The target was a peptidylprolyl isomerase from Alphaproteobacteria.

Target sequence: MLARIYTDLGNFVISFATSRAPVTCHYFLEIVRAGAFDHSSIFRIVNATNGEFRAETPIHIMQCGFNDTRAPFARTIAHESTQLTGLRHKKWTVSAAREGLGEVYPSFFICMEDEPELDFGGKRHPDGGGFAAFGKITDGFDVLESIYARAGSKEYLTQKIAIANATLVNGHPS

Starting minibinder sequence: SEIEEDEKEIQKLKIEIWKLQRKLQQLEADGEEGSDEVEELKKELRRVKRRYRRRKRSLRRRR

Predicted starting complex, target first:
Amino acid sequence: MLARIYTDLGNFVISFATSRAPVTCHYFLEIVRAGAFDHSSIFRIVNATNGEFRAETPIHIMQCGFNDTRAPFARTIAHESTQLTGLRHKKWTVSAAREGLGEVYPSFFICMEDEPELDFGGKRHPDGGGFAAFGKITDGFDVLESIYARAGSKEYLTQKIAIANATLVNGHPS
Amino acid sequence: SEIEEDEKEIQKLKIEIWKLQRKLQQLEADGEEGSDEVEELKKELRRVKRRYRRRKRSLRRRR
């Protein structure tokens, strides 16, 4: 299952690992099918120089969707840890943003480097459960690198990059 | 046990600190620095950090 994400700076494609992370994939596919990523954004970029939040466990990510933990579709789902699924946080891994364990909202992040501290037992989230990786980028790498280069001095972007919509891509892996 | 209770409370406080810090960072990026909401969150963060430090010290003494 593939989704194409349409941004002001170009498109990228997410491949969903539905057999390995069915609960997390179902959640994000529900949002895509509902058109509920319409008018969202890329709103946070963390890189080597601007990562002040929990700097002792640095990460390199791009966060997409809605910056609101109470947005529509926010709910608790079963946490599909990297230990259970075998889906580790490598460069181009797509993963679910969360508050507490399984407390997801309509936001995902893309790993711009290998991020082992986001895995189960890693130090990034203080509860030790890591984040639920559910997919990977399969197209639009140059678009994402171009967006990543727009990082500011703070993690949250002053100028968010608009996401117009997301659609399912039928029949053509890239 | 008192050790298990301290460990559970420390974990709860770590998560609460994480949530407060994330919210403060978001508000700063949205240009809300200096707002009443930011000042209240800073006060809350200081309170939670003090509780966290007390519980960590208590746990060390019991071990």

All structures and binding outcomes here were computed, and none was measured in an assay.

## Step 1: W18S, Q25I, A29I

All three replacements lay on the binder's first helix. W18 rested against target F53, R54, E99, H125 and P126. Q25 touched target F53 and Y156 and hydrogen-bonded to E155, while A29 met Y156. With these introduced, predicted affinity fell, and the starting design remained the template. The variant could not be placed reliably, perhaps because serine left the broad surface under tryptophan uncovered.

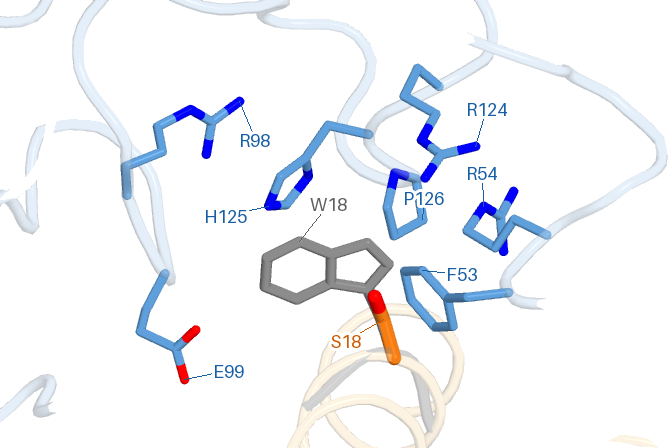
W18S, overlaid on the earlier pose near target F53, H125 and P126, with the old side chain gray, the new one orange and target residues blue. Here and below, any dashes link polar atoms that lie close in one sampled model; some don't hold up in repeat predictions, and the text doesn't count them.

## Step 2: Q11I, R22Q, Q25W

Binder Q11 hydrogen-bonded to the backbone of target P126. Binder R22 touched target F53, hydrogen-bonded to Y156 and sat near the like-charged R44; Q25 lay on target F53 and Y156. With the replacements, computed affinity dropped. No dependable pose emerged, though isoleucine could not have kept Q11's side-chain bond.

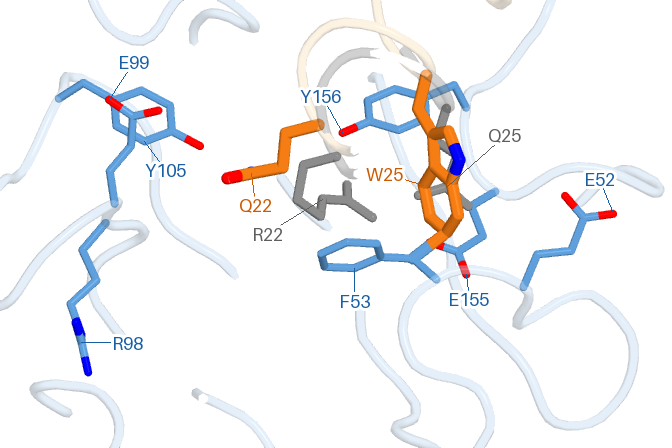
Q25W and R22Q near target F53, Y105 and Y156.

## Step 3: Q21K, R22S, A29D

Binder Q21 and R22 both touched target F53, and A29 touched Y156. The predicted effect on binding was about neutral, so the template stayed. Binder S22 hydrogen-bonded to target R54, and D29 to K154 and the backbone of E155 and Y156. These gains may have offset losses: K21 only grazed target F53, W18 left it, and Q25 lost target E155 and Y156.

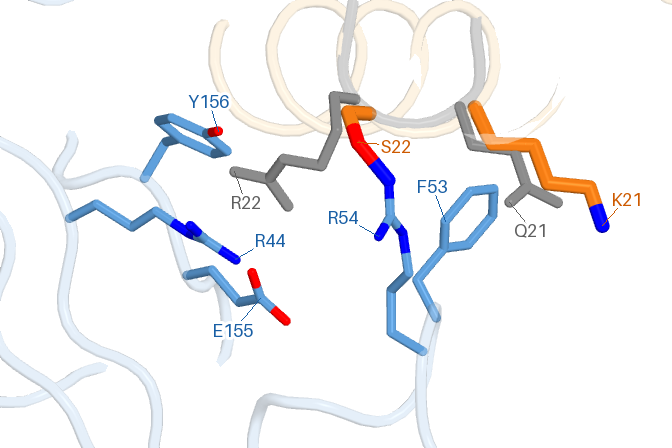
R22S and Q21K near target R44, F53 and R54.

## Step 4: K19H, R22G, A29V

Binder K19 touched target E99 and formed a salt bridge with E103, while R22 and A29 both contacted target Y156. When the replacements entered the template, modelled binding weakened. The pose was uncertain. Losing the salt bridge or placing flexible glycine in mid-helix may have contributed.

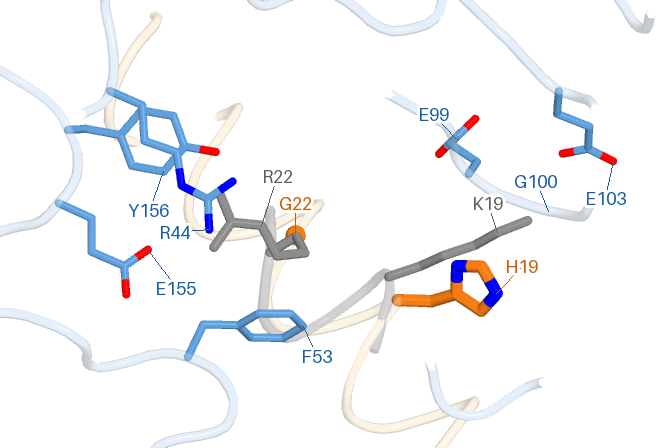
R22G and K19H near target F53, E99 and E103.

## Step 5: I15Y, Q21E, Q25G

Binder I15 lay against target D127, and Q21 and Q25 against F53. The predicted interaction suffered, and no clear pose was found. Glutamate at binder position 21 would plausibly be repelled by target E52 and E56, and glycine at 25 offered no side chain for packing.

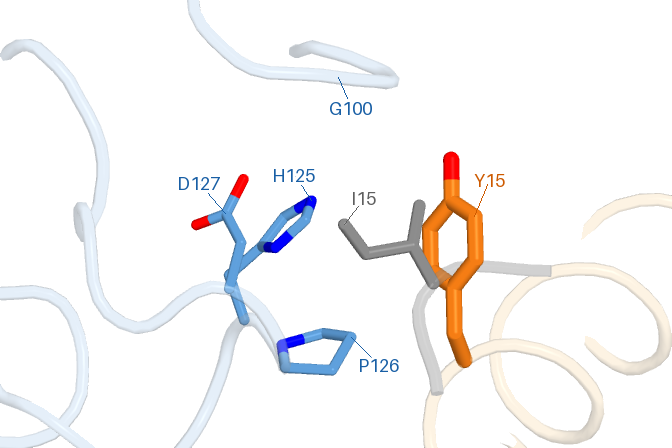
I15Y near target H125, P126 and D127.

## Step 6: K14W, W18A, R22Y

Binder K14 and W18 shared target P126, and W18 and R22 shared F53. With the replacements in place, the binder was predicted to underperform the template. Its placement was unresolved. As in step 1, shrinking residue 18 was a plausible cause that the new rings elsewhere did not offset.

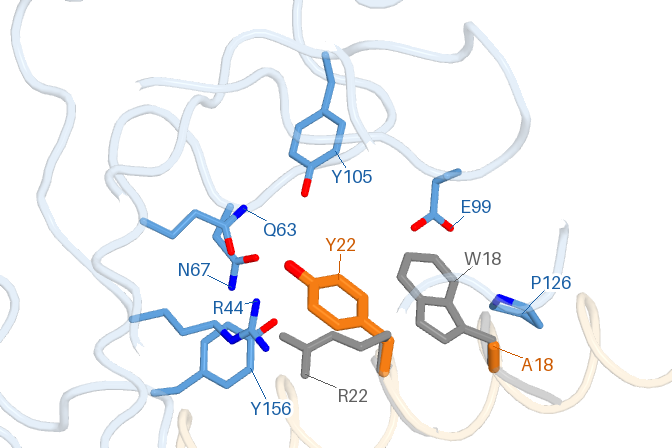
W18A and R22Y, overlaid on the earlier pose near target R44, Y105 and P126.

## Step 7: W18H, R22Y, Q25D

Binder W18, R22 and Q25 all touched target F53, and Q25 also bonded to E155. With these replacements introduced, predicted affinity declined, again without a trustworthy pose. Histidine offered a smaller, more polar ring, and aspartate would have brought negative charge near target E155.

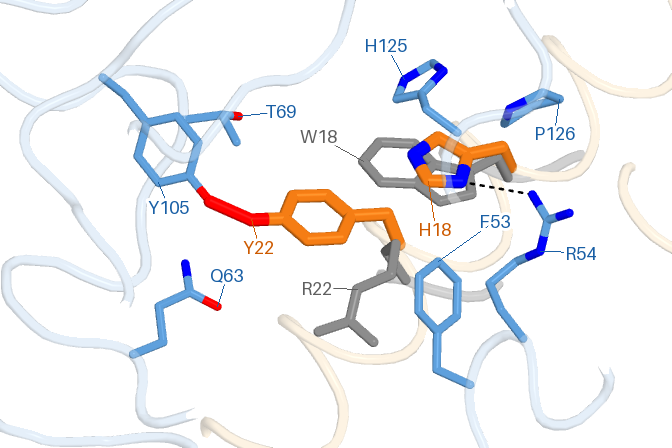
W18H and R22Y near target F53, Y105 and H125.

## Step 8: W18Y, Q25M, Q26M

Binder W18 covered the target patch around F53 and P126, Q25 bonded to target E155, and Q26 touched only N67. With the replacements, computed affinity rose, and this variant became the template.

Binder Y18 kept tryptophan's contacts except target E99. M25 gave up the hydrogen bond but stayed on target F53 and Y156. M26 reached across target N67, T69, Y105 and Y156, with a backbone hydrogen bond to N67, while binder R22 switched its bond from Y156 to Y105. Flexible, nonpolar methionine probably suited these aromatic surfaces, though no replacement was tested alone.

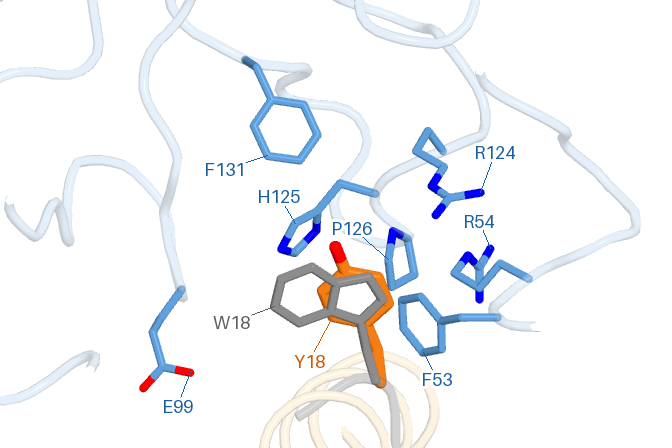
W18Y near target F53, R54, H125 and P126.

## Step 9: Q21R, D30E, E44R

Binder Q21 touched target F53. D30, further along the first helix, hydrogen-bonded to target N67 and paired with K160, while binder E44 on the second helix had no lasting contact. The predicted effect was an improvement, and all three were carried forward.

Binder R21 kept target F53, formed salt bridges with E52 and E56, and bonded to E52's backbone. Binder M25 shifted from target F53 to E52, Y18 lost target R54, and E30 merely brushed N67. The new binder R44 stayed clear of the target. Matching the acidic pair with arginine was the likeliest benefit.

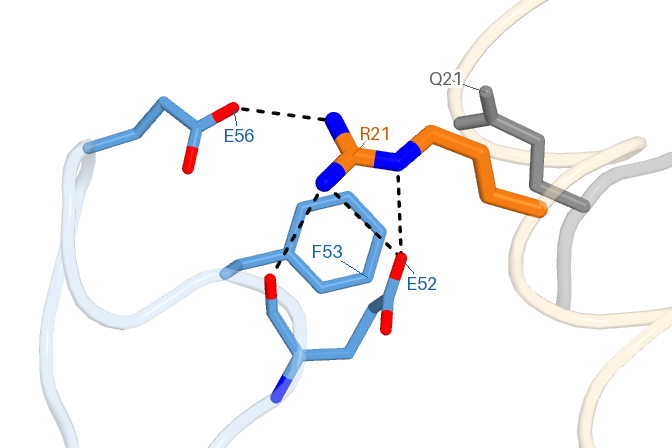
Q21R near target E52, F53 and E56.

## Step 10: R21G, R22I, M26E

Binder R21 held target E52 and E56, R22 touched F53, and M26 lay on N67 and Y156. When the replacements were introduced, modelled binding weakened. Binder I22 still met target F53, but G21 lost both salt bridges and E26 kept only target N67. Those losses probably outweighed small packing gains elsewhere.

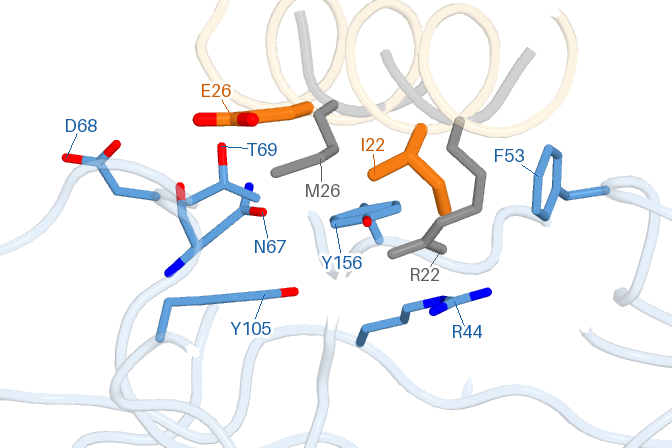
R22I and M26E near target F53, N67 and Y156.

## Step 11: I15N, R22H, M26H

Binder I15 contacted target P126 and D127, R22 contacted F53, and M26 contacted N67 and Y156. The predicted interaction suffered badly. No credible pose remained, possibly because two nonpolar packing residues had become polar together.

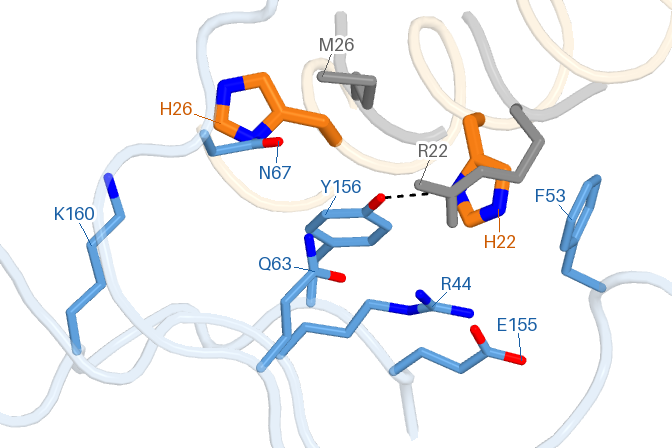
R22H and M26H near target F53, N67 and Y156.

## Step 12: Y18R, R21Q, M25D

Binder Y18 rested on target F53, H125 and P126, R21 paired with E52 and E56, and M25 touched E52, E155 and Y156. With the replacements in place, the binder was predicted to fall far short of the template. The pose was undetermined. Removing a ring and the salt bridges while putting aspartate between target glutamates probably compounded the damage.

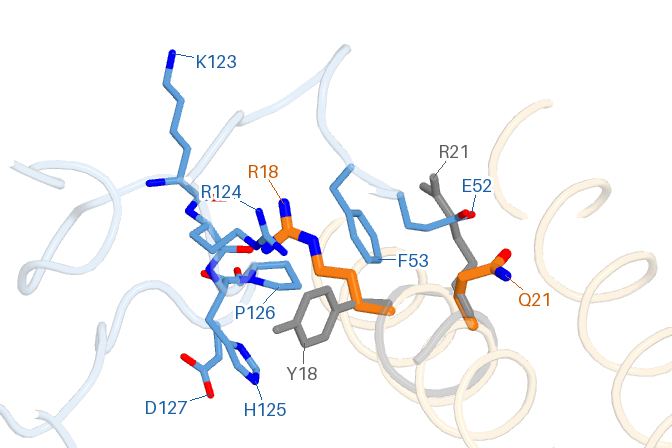
Y18R and R21Q, overlaid on the earlier pose near target E52, F53 and P126.

## Step 13: K14R, R22E, V48A

Binder K14 grazed target P126, R22 touched F53, and V48 on the second helix had no stable contact. With the replacements introduced, predicted affinity rose, giving a new template.

Binder E22 kept target F53 and formed salt bridges with target R44 and R124. Binder R14 settled against target P126, E30 paired with target K160, and A48 remained off the interface. The charge reversal probably mattered most, since it put an acid where arginine had faced a basic patch, but it was not isolated.

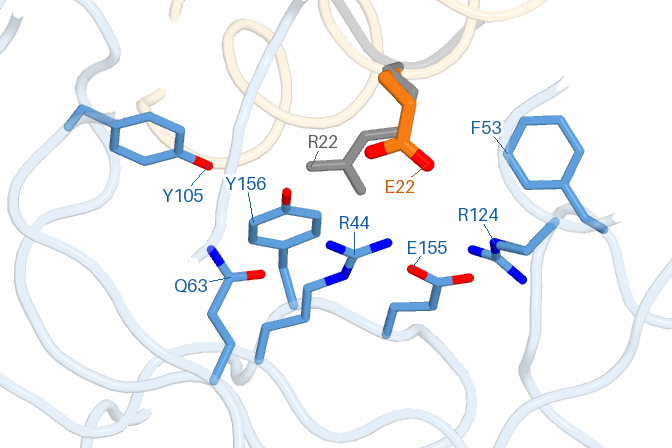
R22E near target R44, F53 and R124.

## Step 14: K19A, E39N, R60K

Binder K19 by now only skimmed target G100, and E39 and R60 on the second helix made no persistent contact. With the replacements, computed affinity increased, and all three joined the template. None of the new residues touched the target steadily, so contacts did not explain the gain.

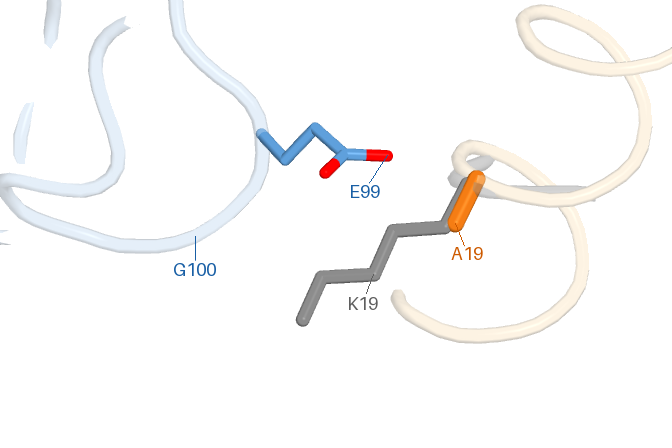
K19A near target E99 and G100.

## Step 15: Y18F, M26Q, E30D

Binder Y18 lay on target F53, H125 and P126, M26 spanned N67, T69, Y105 and Y156, and E30 bonded to N67 and K160. The predicted effect was a reduction in binding. Binder F18 kept the same partners, but Q26 contacted only target N67, D30 lost its bonds, and K23 lost a hydrogen bond to target T69. The cost therefore seemed to lie around binder positions 26 and 30.

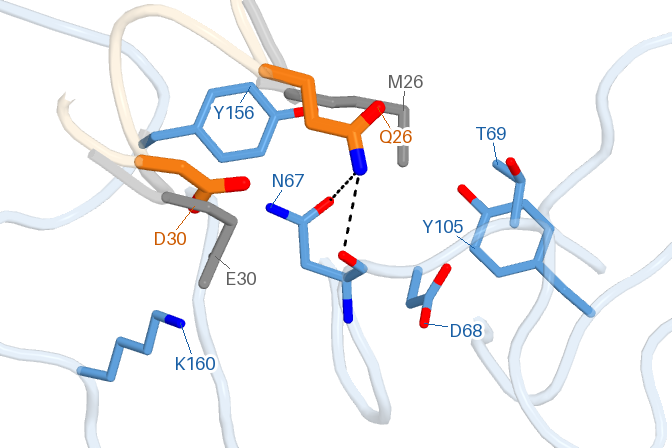
M26Q and E30D near target N67, T69 and K160.

## Step 16: R14Y, R21I, M26G

Binder R14 touched target P126, R21 paired with E52 and E56, and M26 covered the N67 to Y156 patch. When the replacements entered the template, modelled binding weakened sharply. Binder Y14 added a hydrogen bond to target R54, but I21 kept only F53 and G26 only its backbone bond to N67. Binder E22 also lost target R124. Losing salt bridges and methionine packing together likely explained the large drop.

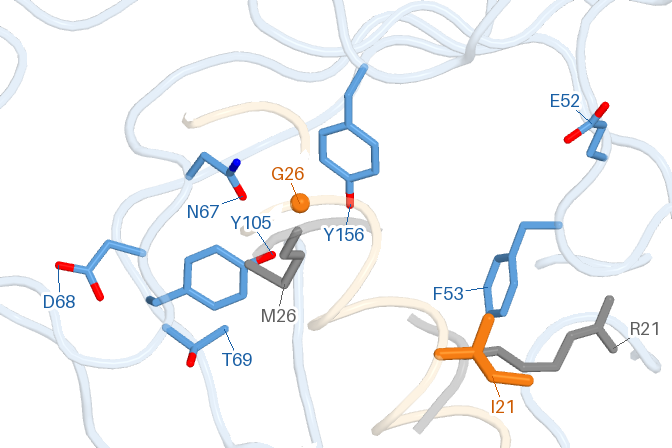
M26G and R21I near target E52, F53, N67 and Y156.

## Step 17: I15L, K23H, A29K

Binder I15 touched target P126 and D127, K23 hydrogen-bonded to T69, and A29 sat against Y156. The predicted interaction suffered greatly. With no reliable pose the cause stayed unclear, although lysine may have been too long for alanine's place.

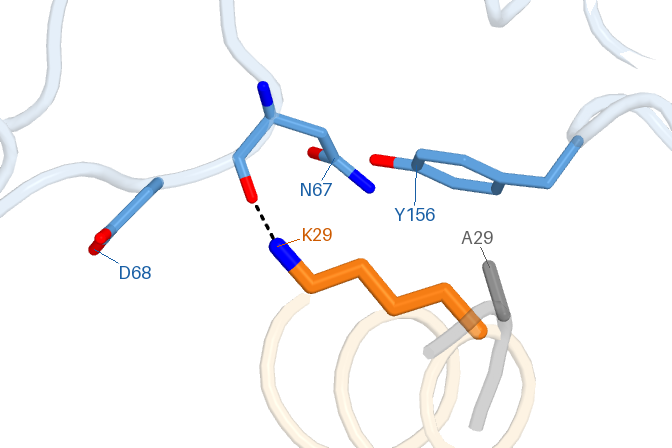
A29K near target N67, D68 and Y156.

## Step 18: Y18T, E22W, E30K

Binder Y18 covered target F53, H125 and P126, E22 paired with target R44 and R124, and E30 with K160. With the replacements in place, the binder was predicted to underperform the template by a wide margin. Binder T18 bonded to target R54 but left F53 and H125. W22 spread over target F53, T69, E99 and Y105, and K30 still bonded to N67. The extra packing apparently could not make up for the lost ring and salt bridges.

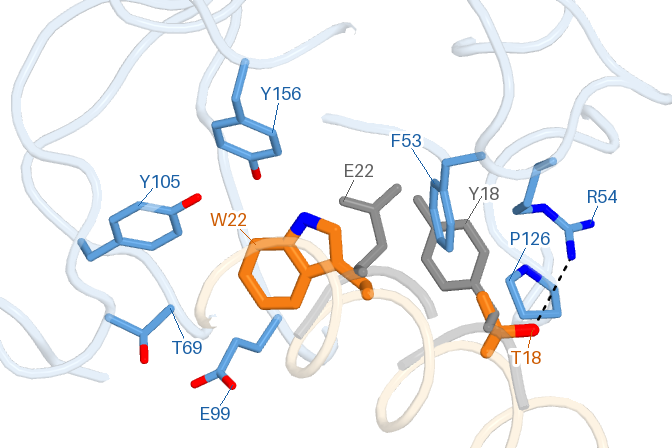
E22W and Y18T near target F53, R54, Y105 and P126.

## Step 19: Y18F, R21Q, M26Q

Binder Y18 and R21 shared target F53, R21 also held E52 and E56, and M26 reached from N67 to Y156. With these replacements introduced, predicted affinity fell. Binder F18 lost target F53, Q21 kept only F53, and Q26 kept only N67. The lost salt bridges and narrower packing were probably responsible. Because Y18F always came with M26Q, the value of tyrosine's hydroxyl remained unknown.

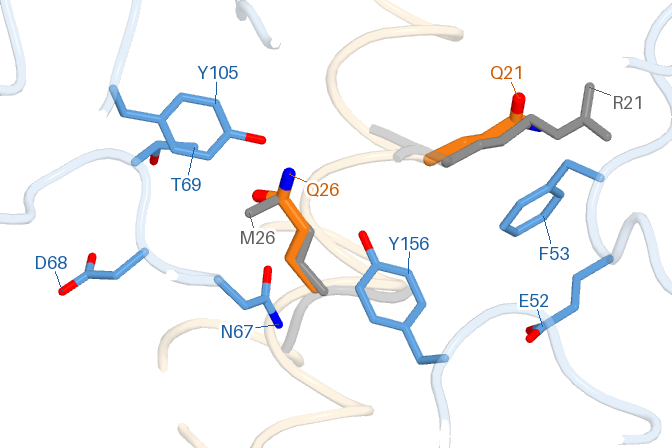
M26Q and R21Q near target E52, F53, N67 and Y156.

## What the predictions favored

The best design came from step 14 and combined the replacements of steps 8, 9, 13 and 14. It was predicted to bind far better than the start, with a confidently modelled interface.

Final sequence: SEIEEDEKEIQKLRIEIYALREKLMMLEAEGEEGSDEVNELKKRLRRAKRRYRRRKRSLKRRR

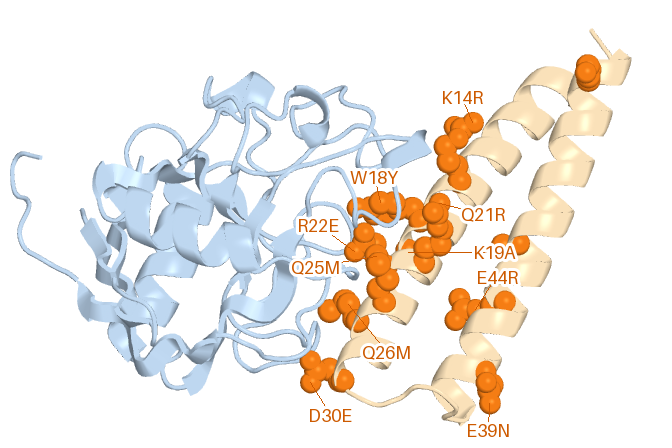
The final complex, with the target pale blue, the binder pale orange and side chains that differ from the start as orange spheres.

The predictions favored an interface carried by the binder's first helix. At its centre they preferred a large aromatic at 18 over target F53, H125 and P126, arginine at 21 for target E52 and E56, and glutamate at 22 for target R44 and R124. Methionines at 25 and 26 and a small alanine at 29 surrounded target Y156. At one end, binder Q11, R14 and I15 held target P126; toward the other, binder K23 bonded to target T69 and E30 to N67 and K160.

Since replacements always came in groups, these preferences were inferred. The predictions argued against small or charged residues at binder position 18, losing the positive charge at 21, aspartate at 25, polar replacements for M26, and glycine along the contact face.